# A minibinder against a DUF4426 domain-containing protein

An asparagine on a β-strand, a polar residue among aromatic and aliphatic neighbours, marked the binding site on the DUF4426 domain-containing protein from Pelomicrobium.

Target sequence: MSIYRVLFAFATLLLPFGAAAELSKKFGNYEIHYNALATEDLAPDVAKAYGISRSRNAGMLTVAVLKRNADGTLQPVAAEVKATAVTLTARLTTLELKEVRESGAIYYIGEYRLSRPETLRFTLQIQPQGEPRSFNIQFQRSFD

Starting minibinder, 71 residues: MSLFELAERILAELAEEVEDEITPDEFAEMLIERMRREDDGGRKPQFFFIVYLFFLPIIKEALRRRRRRRR

Structure prediction before any mutation:
């Protein structure tokens, strides 16, 4: 057996590090997945498919809302998603999100500008369709 | 099983199988292919988007840290 399996056990301990540890959050029967990235990190085919220019100075927020059914399966649901990004110097940006629907998925994408180096604090306000409550998520992402 | 749960499971399985020199894009393509095989076959755009929009940064960071340790 390769040495790779021994190192994988230690690599599992590294998964809690950084912004990656906040890829989803649960609210009752809802599970919300989110990510923020620089568009230079998108594969060229992905960027082209979404009409997004790859750049060190542009970012993309992604959000998906799932609801757990009684049988334990997760179902994508539509939601009202509002997002803002604030720099540590308190410059606020409101993101315009677009809904993308595909067989088996519903998600929201929005672009933002980057001035490197900087850290952005995202605040998401999510209201699933048919749900009277709005859920809030805050997370940070650093761009060097 | 949701596509996110499927991606997470297969990512963990692939991480045990891959060579040290694999690129993040090669890893992502292996992940997508495995997801396609397990989810009724055929090519579905949502596998591609889920992996690249939500998991690629995690893949890149994990592979970057492995290279530093193996050096």
């Amino acid at each position: 057996m390769s040495i790779y399996r021994v190192l994988f056990a230690f690599a599992t301990l590294l998964l809690p590090f950084g912004a990656a540890a906040e890829l989803s959050k649960k609210f009752g029967n809802y599970e919300i997945h989110y990510n923020a990235l620089a568009t230079e990190d998108l594969a060229p085919d992905v960027a082209k498919a979404y009409g997004i220019s790859r750049s060190r100075n542009a970012g993309m927020l992604t959000v998906a809302v799932l609801k757990r059914n009684a049988d334990g399966t997760l179902q994508p649901v539509a939601a009202e998603v509002k997002a803002t990004a604030v720099t540590l110097t308190a410059r606020l940006t409101t993101l315009e999100l677009k809904e993308v629907r595909e067989s088996g998925a519903i998600y929201y994408i929005g672009e933002y500008r980057l001035s490197r180096p900087e850290t952005l604090r995202f605040t998401l306000q999510i209201q699933p369709q048919g749900e009277p409550r709005s859920f809030n998520i805050q997370f940070q992402r650093s761009f060097d | 099983m949701s596509l996110f749960e499927l991606a997470e499971r297969i990512l963990a399985e692939l991480a045990e199988e891959v060579e040290d020199e694999i690129t993040p894009d090669e890893f992502a393509e292996m992940l997508i292919e495995r997801m396609r095989r397990e989810d009724d076959g055929g090519r579905k755009p949502q596998f591609f988007f889920i992996v690249y929009l939500f998991f690629l940064p995690i893949i890149k960071e994990a592979l970057r840290r492995r290279r530093r340790r193996r050096r």

That asparagine, target Asn35, formed a hydrogen bond with the backbone of binder Leu53. The binder's third helix laid Phe49, Tyr52, Leu53 and Phe54 across the site, while its first helix contributed Phe4 and Glu5. All structures and binding effects described here were computed, and confirming them would take experiments.

## Trial 1: L56I and P57N

The L56I and P57N substitutions greatly enhanced predicted affinity. Binder Asn57 kept proline's contact with target Leu37 and added hydrogen bonds to Asn35 and the Ala36 backbone, while binder Ile56 settled against target Asp41. Removing proline may also have steadied the helix, although neither substitution was tested alone. This design became the current lead.

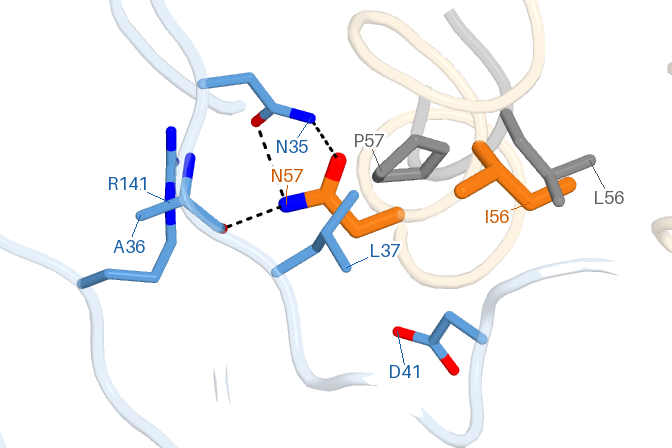
L56I and P57N near target Asn35, Ala36, Leu37 and Asp41, with old side chains gray, new ones orange and target residues blue. Dashes in these pictures mark polar contacts in a single prediction; a bond that most other predictions lack is treated as absent in the text.

## Trial 2: S2I and L11I

Carrying S2I and L11I, the binder was predicted to attach less firmly than the current lead. Binder position 2 lost its contact with target Leu74, a possible cause, whereas position 11 still met target Phe17. Neither substitution was kept.

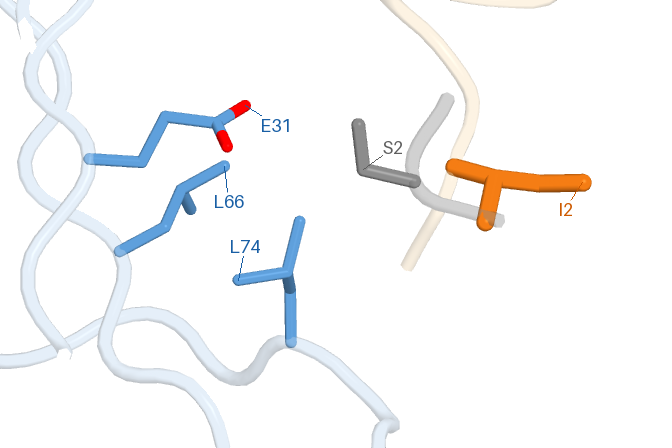
S2I near target Glu31, Leu66 and Leu74.

## Trial 3: L53Q and I59M

Modelled binding after L53Q and I59M deteriorated sharply, and no reliable bound arrangement emerged. Binder Leu53 had rested against target Tyr50, Thr62 and Tyr107, a surface probably ill suited to a polar amide. Binder Ile59 had made no lasting target contact, but its replacement could also have contributed.

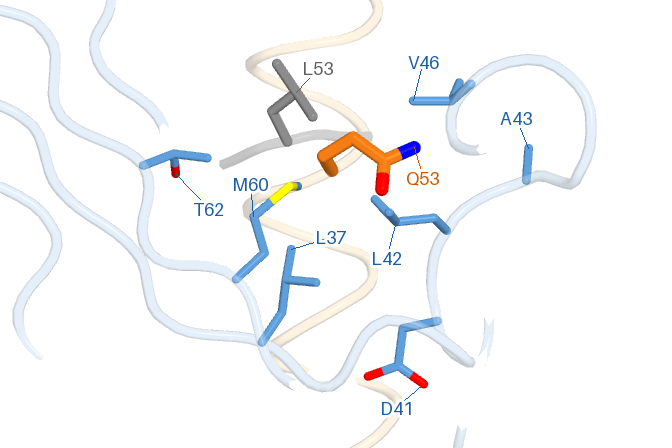
L53Q, overlaid on the earlier pose, near target Val46, Met60 and Thr62.

## Trial 4: F4Y and F49L

Grafting F4Y and F49L onto the current lead greatly loosened its predicted grip and left its placement uncertain. Binder Phe4 had lain against target His33, Ala64 and Leu66, and binder Phe49 against target Tyr50 and Glu102. The added hydroxyl, the lost ring or both may have spoiled the fit.

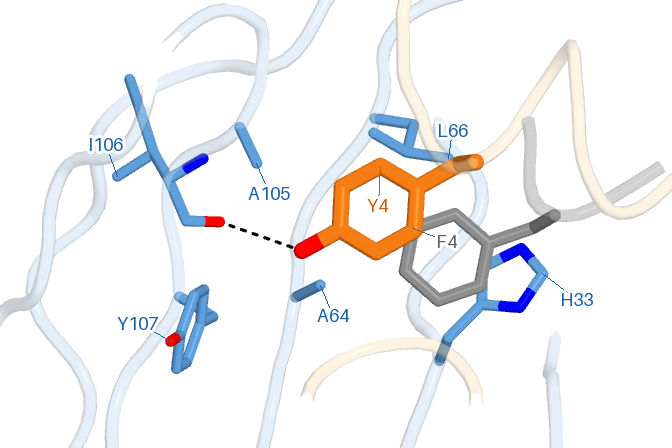
F4Y near target His33, Ala64 and Leu66.

## Trial 5: F27P and R65V

The F27P and R65V substitutions strongly reduced computed affinity, yielding no dependable complex. Binder Phe27 had contacted target Phe17, and binder Arg65 had grazed target Pro16. Proline lacks a backbone amide hydrogen and may have disrupted the binder's second helix.

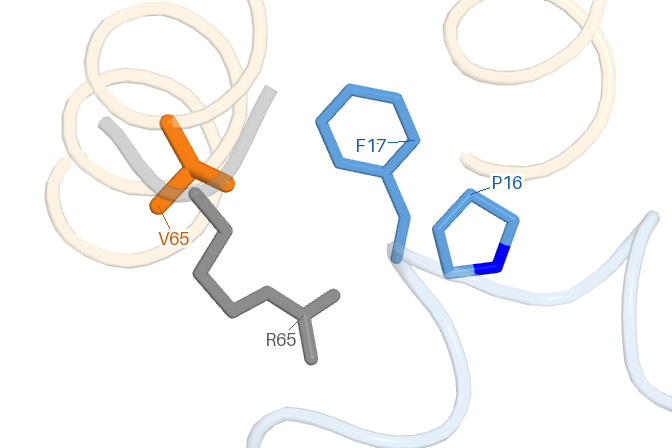
R65V, overlaid on the earlier pose, near target Pro16 and Phe17.

## Trial 6: M30R and Q46G

With M30R and Q46G, the binder was expected to attach far less firmly. Binder Gln46 had hydrogen-bonded to the backbone of target Ser103, whereas Gly46 only brushed target Glu102. Binder position 30 had no steady target contact in either form. The cost may have lain in the fold, since glycine weakens helices and arginine introduced a charge.

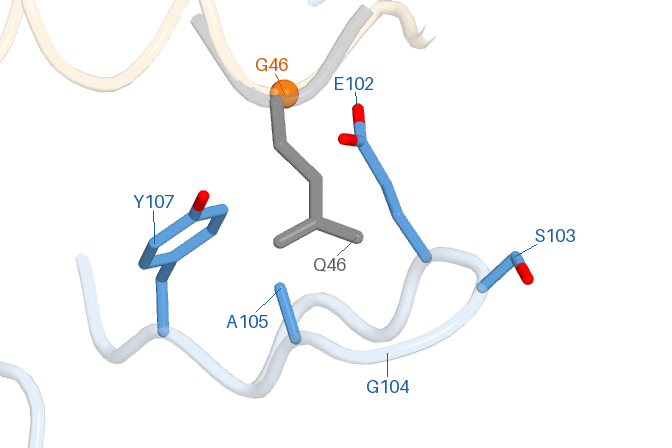
Q46G near target Glu102, Ser103 and Ala105.

## Trial 7: F54L

Predicted binding after F54L deteriorated severely, and the binder could not be placed with confidence. Its Phe54 ring had spanned target His33, Tyr34, Thr62, Val63, Ala64 and Tyr107. Leucine, though hydrophobic, was probably too small to cover this surface.

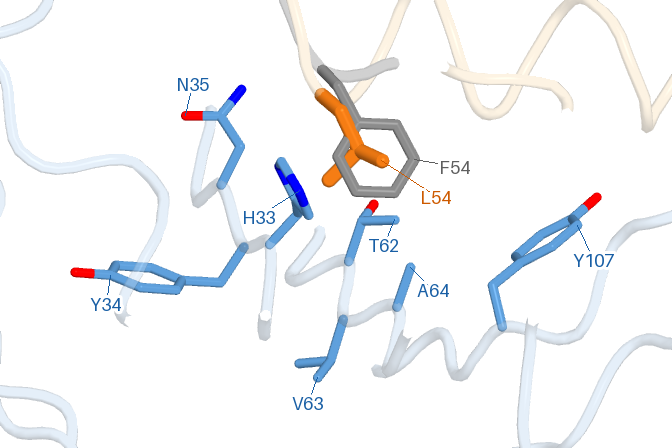
F54L near target His33, Tyr34, Thr62, Ala64 and Tyr107.

## Trial 8: L11E and L53R

Adding L11E and L53R greatly loosened the current lead's modelled grip, with no trustworthy docking. Both placed charges where binder leucines had met aromatic rings: target Phe17 for position 11, and target Tyr50 and Tyr107 for position 53. Removing water from either charge could have been costly.

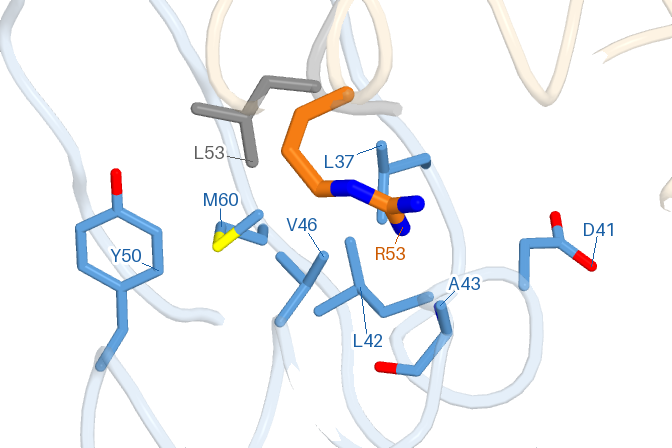
L53R, overlaid on the earlier pose, near target Leu37, Val46 and Tyr50.

## Trial 9: D25S and Q46R

The D25S and Q46R substitutions enhanced predicted affinity and were carried forward. Binder Arg46 gave up the hydrogen bond to target Ser103 and only skimmed Glu102, while binder position 25 remained without steady contact. Elsewhere, binder Phe47, Phe49 and Tyr52 gained contacts with target Ser103, Ala49 and Leu42, respectively, and binder Glu5 no longer lay near the like charge of target Glu31. This resettling may have explained the gain.

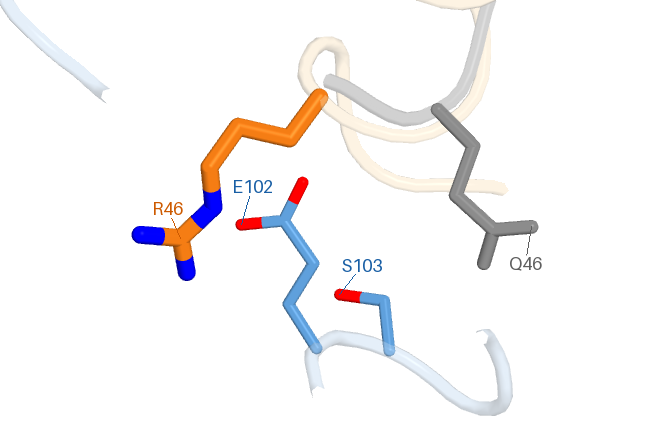
Q46R near target Glu102 and Ser103, with the old binder overlaid on the new pose.

## Trial 10: F4L and E5M

Carrying F4L and E5M, the binder was predicted to attach far less firmly. Its Leu4 still reached target His33 but no longer Ala64 or Leu66. Binder Met5 touched target Leu74 but forfeited the salt bridge to Arg68. Either loss could have mattered.

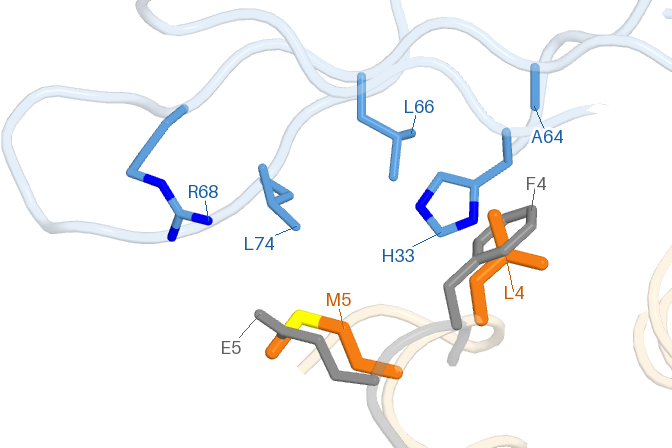
F4L and E5M near target His33, Ala64, Leu66, Arg68 and Leu74.

## Trial 11: F47E

Computed binding after F47E improved, and the variant became the current lead. Binder Glu47 lay against target Ser103, as phenylalanine had, and binder Glu5 gained contact with target Leu74. The contacts offered little explanation, although a polar side chain may have better suited a position beside this target loop.

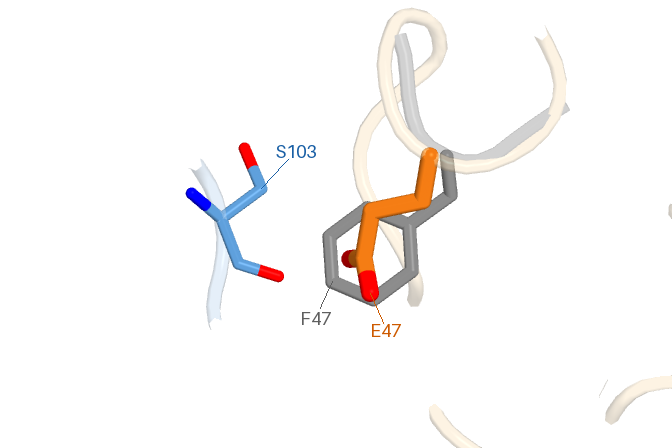
F47E beside target Ser103.

## Trial 12: F54L

Grafting F54L onto the updated lead greatly loosened its predicted grip. Binder Leu54 retained target His33, Tyr34 and Thr62 but fell short of Val63, Ala64 and Tyr107. Nearby, binder Leu53 lost its backbone hydrogen bond to target Thr62, and binder Ile56 left target Leu37 and Asp41. The ring thus appeared to help seat the neighbouring helix turns.

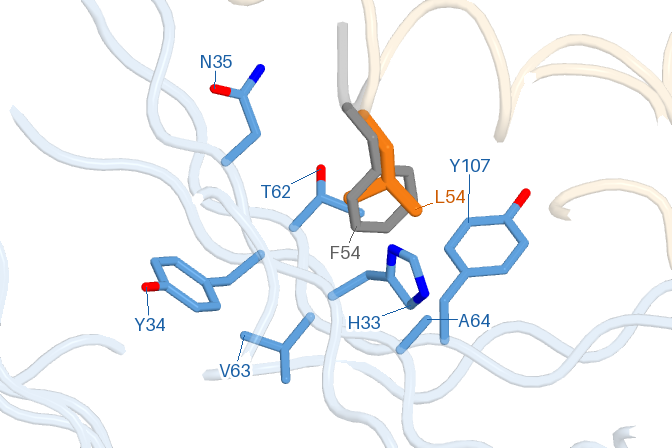
F54L near target His33, Tyr34, Thr62, Val63, Ala64 and Tyr107.

## Trial 13: F49M and L53M

The F49M and L53M substitutions reduced modelled affinity. Binder Met49 preserved the contacts with target Val46, Ala49 and Tyr50, and binder Met53 kept leucine's partners while adding target Ile109. The contacts did not explain the decline; ordering flexible methionines may have carried a cost.

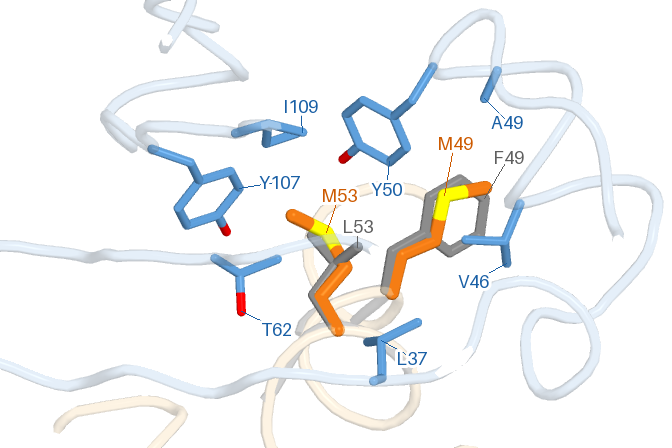
F49M and L53M near target Val46, Tyr50, Tyr107 and Ile109.

## Trial 14: F49M and V51I

With F49M and V51I, the binder was expected to attach less firmly. Its Met49 again met target Val46, Ala49 and Tyr50, while binder position 51 made no steady contact before or after. The repeated decline suggested a preference for a ring at position 49, though F49M was never isolated.

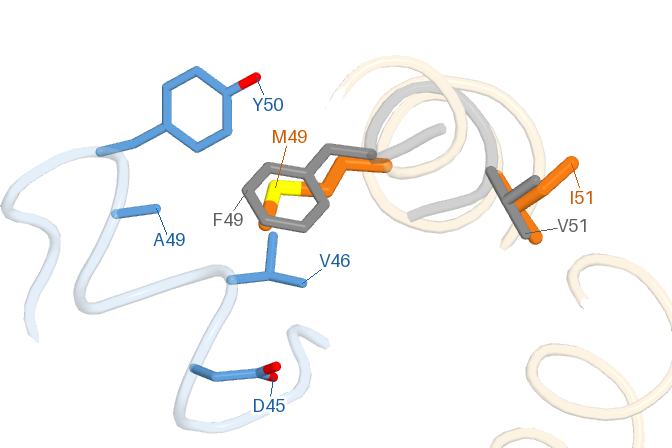
F49M and V51I with target Asp45, Val46, Ala49 and Tyr50.

## Trial 15: Y52E and L53I

Predicted binding after Y52E and L53I deteriorated steeply. Binder Tyr52 had covered target Leu42, Ala43 and Val46, of which glutamate reached only Val46. Binder Ile53 maintained leucine's contacts and added target Met60. Lost aromatic coverage was a plausible cause, but β-branched isoleucine may also have strained the helix.

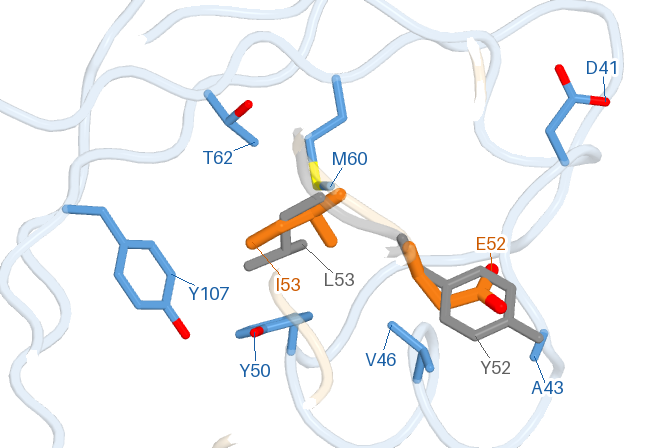
Y52E and L53I near target Ala43, Val46, Tyr50 and Met60.

## Trial 16: R46T and F49Y

Grafting R46T and F49Y onto the current lead left its computed grip about unchanged, and the pair was not adopted. In that lead, binder Arg46 touched target Ala49 and formed a salt bridge with Glu102, which threonine merely grazed. Binder Tyr49 kept phenylalanine's contacts. Either both substitutions were tolerated or their effects cancelled.

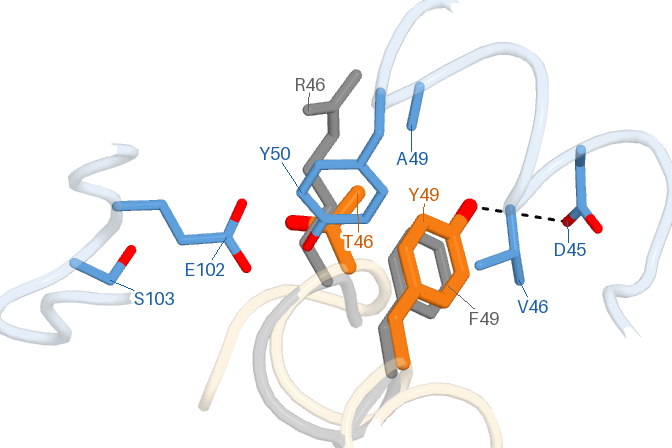
R46T and F49Y near target Val46, Ala49, Tyr50 and Glu102.

## Trial 17: I50N and F54Y

The I50N and F54Y substitutions greatly reduced predicted affinity and left the bound geometry unresolved. Binder Ile50 and Phe54 had both leaned on target Tyr107. The new amide and hydroxyl may have lacked hydrogen-bond partners there, but their effects could not be separated.

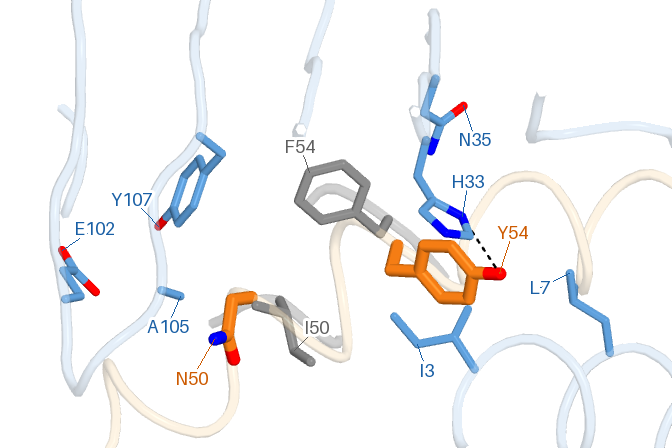
I50N and F54Y near target His33, Asn35 and Tyr107.

## The final design

The best design came from trial 11 and combined D25S, Q46R, F47E, L56I and P57N. It was predicted to bind far better than the starting minibinder, through a confidently modelled interface.

Final sequence: MSLFELAERILAELAEEVEDEITPSEFAEMLIERMRREDDGGRKPREFFIVYLFFINIIKEALRRRRRRRR

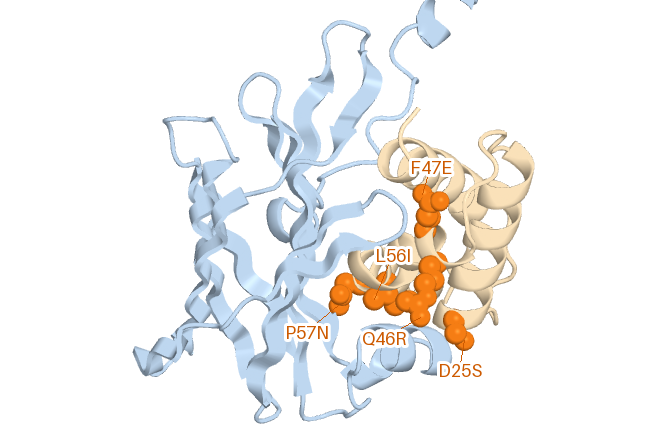
The final complex, with the target pale blue, the binder pale orange and side chains that differ from the start as orange spheres.

## What the target wanted from a binder

The predictions favored a hydrophobic helix face bordered by polar contacts. The clearest preference was phenylalanine at binder position 54, covering the target strands around His33, Thr62 and Tyr107. Paired substitutions pointed less directly to leucine at binder position 53, aromatic rings at 49 and 52 against target Val46, and binder Phe4 and Glu5 facing target Leu66 and Arg68, respectively.

At the border, the predictions favored binder Asn57, hydrogen-bonded to target Asn35, together with binder Ile56. Glutamate outperformed phenylalanine at binder position 47, and Arg46 with Ser25 was beneficial, although the arginine's salt bridge appeared dispensable. Changes to avoid were smaller side chains at the aromatic positions, polar or charged groups at binder positions 50, 53 and 54, and probably proline or glycine within the helices.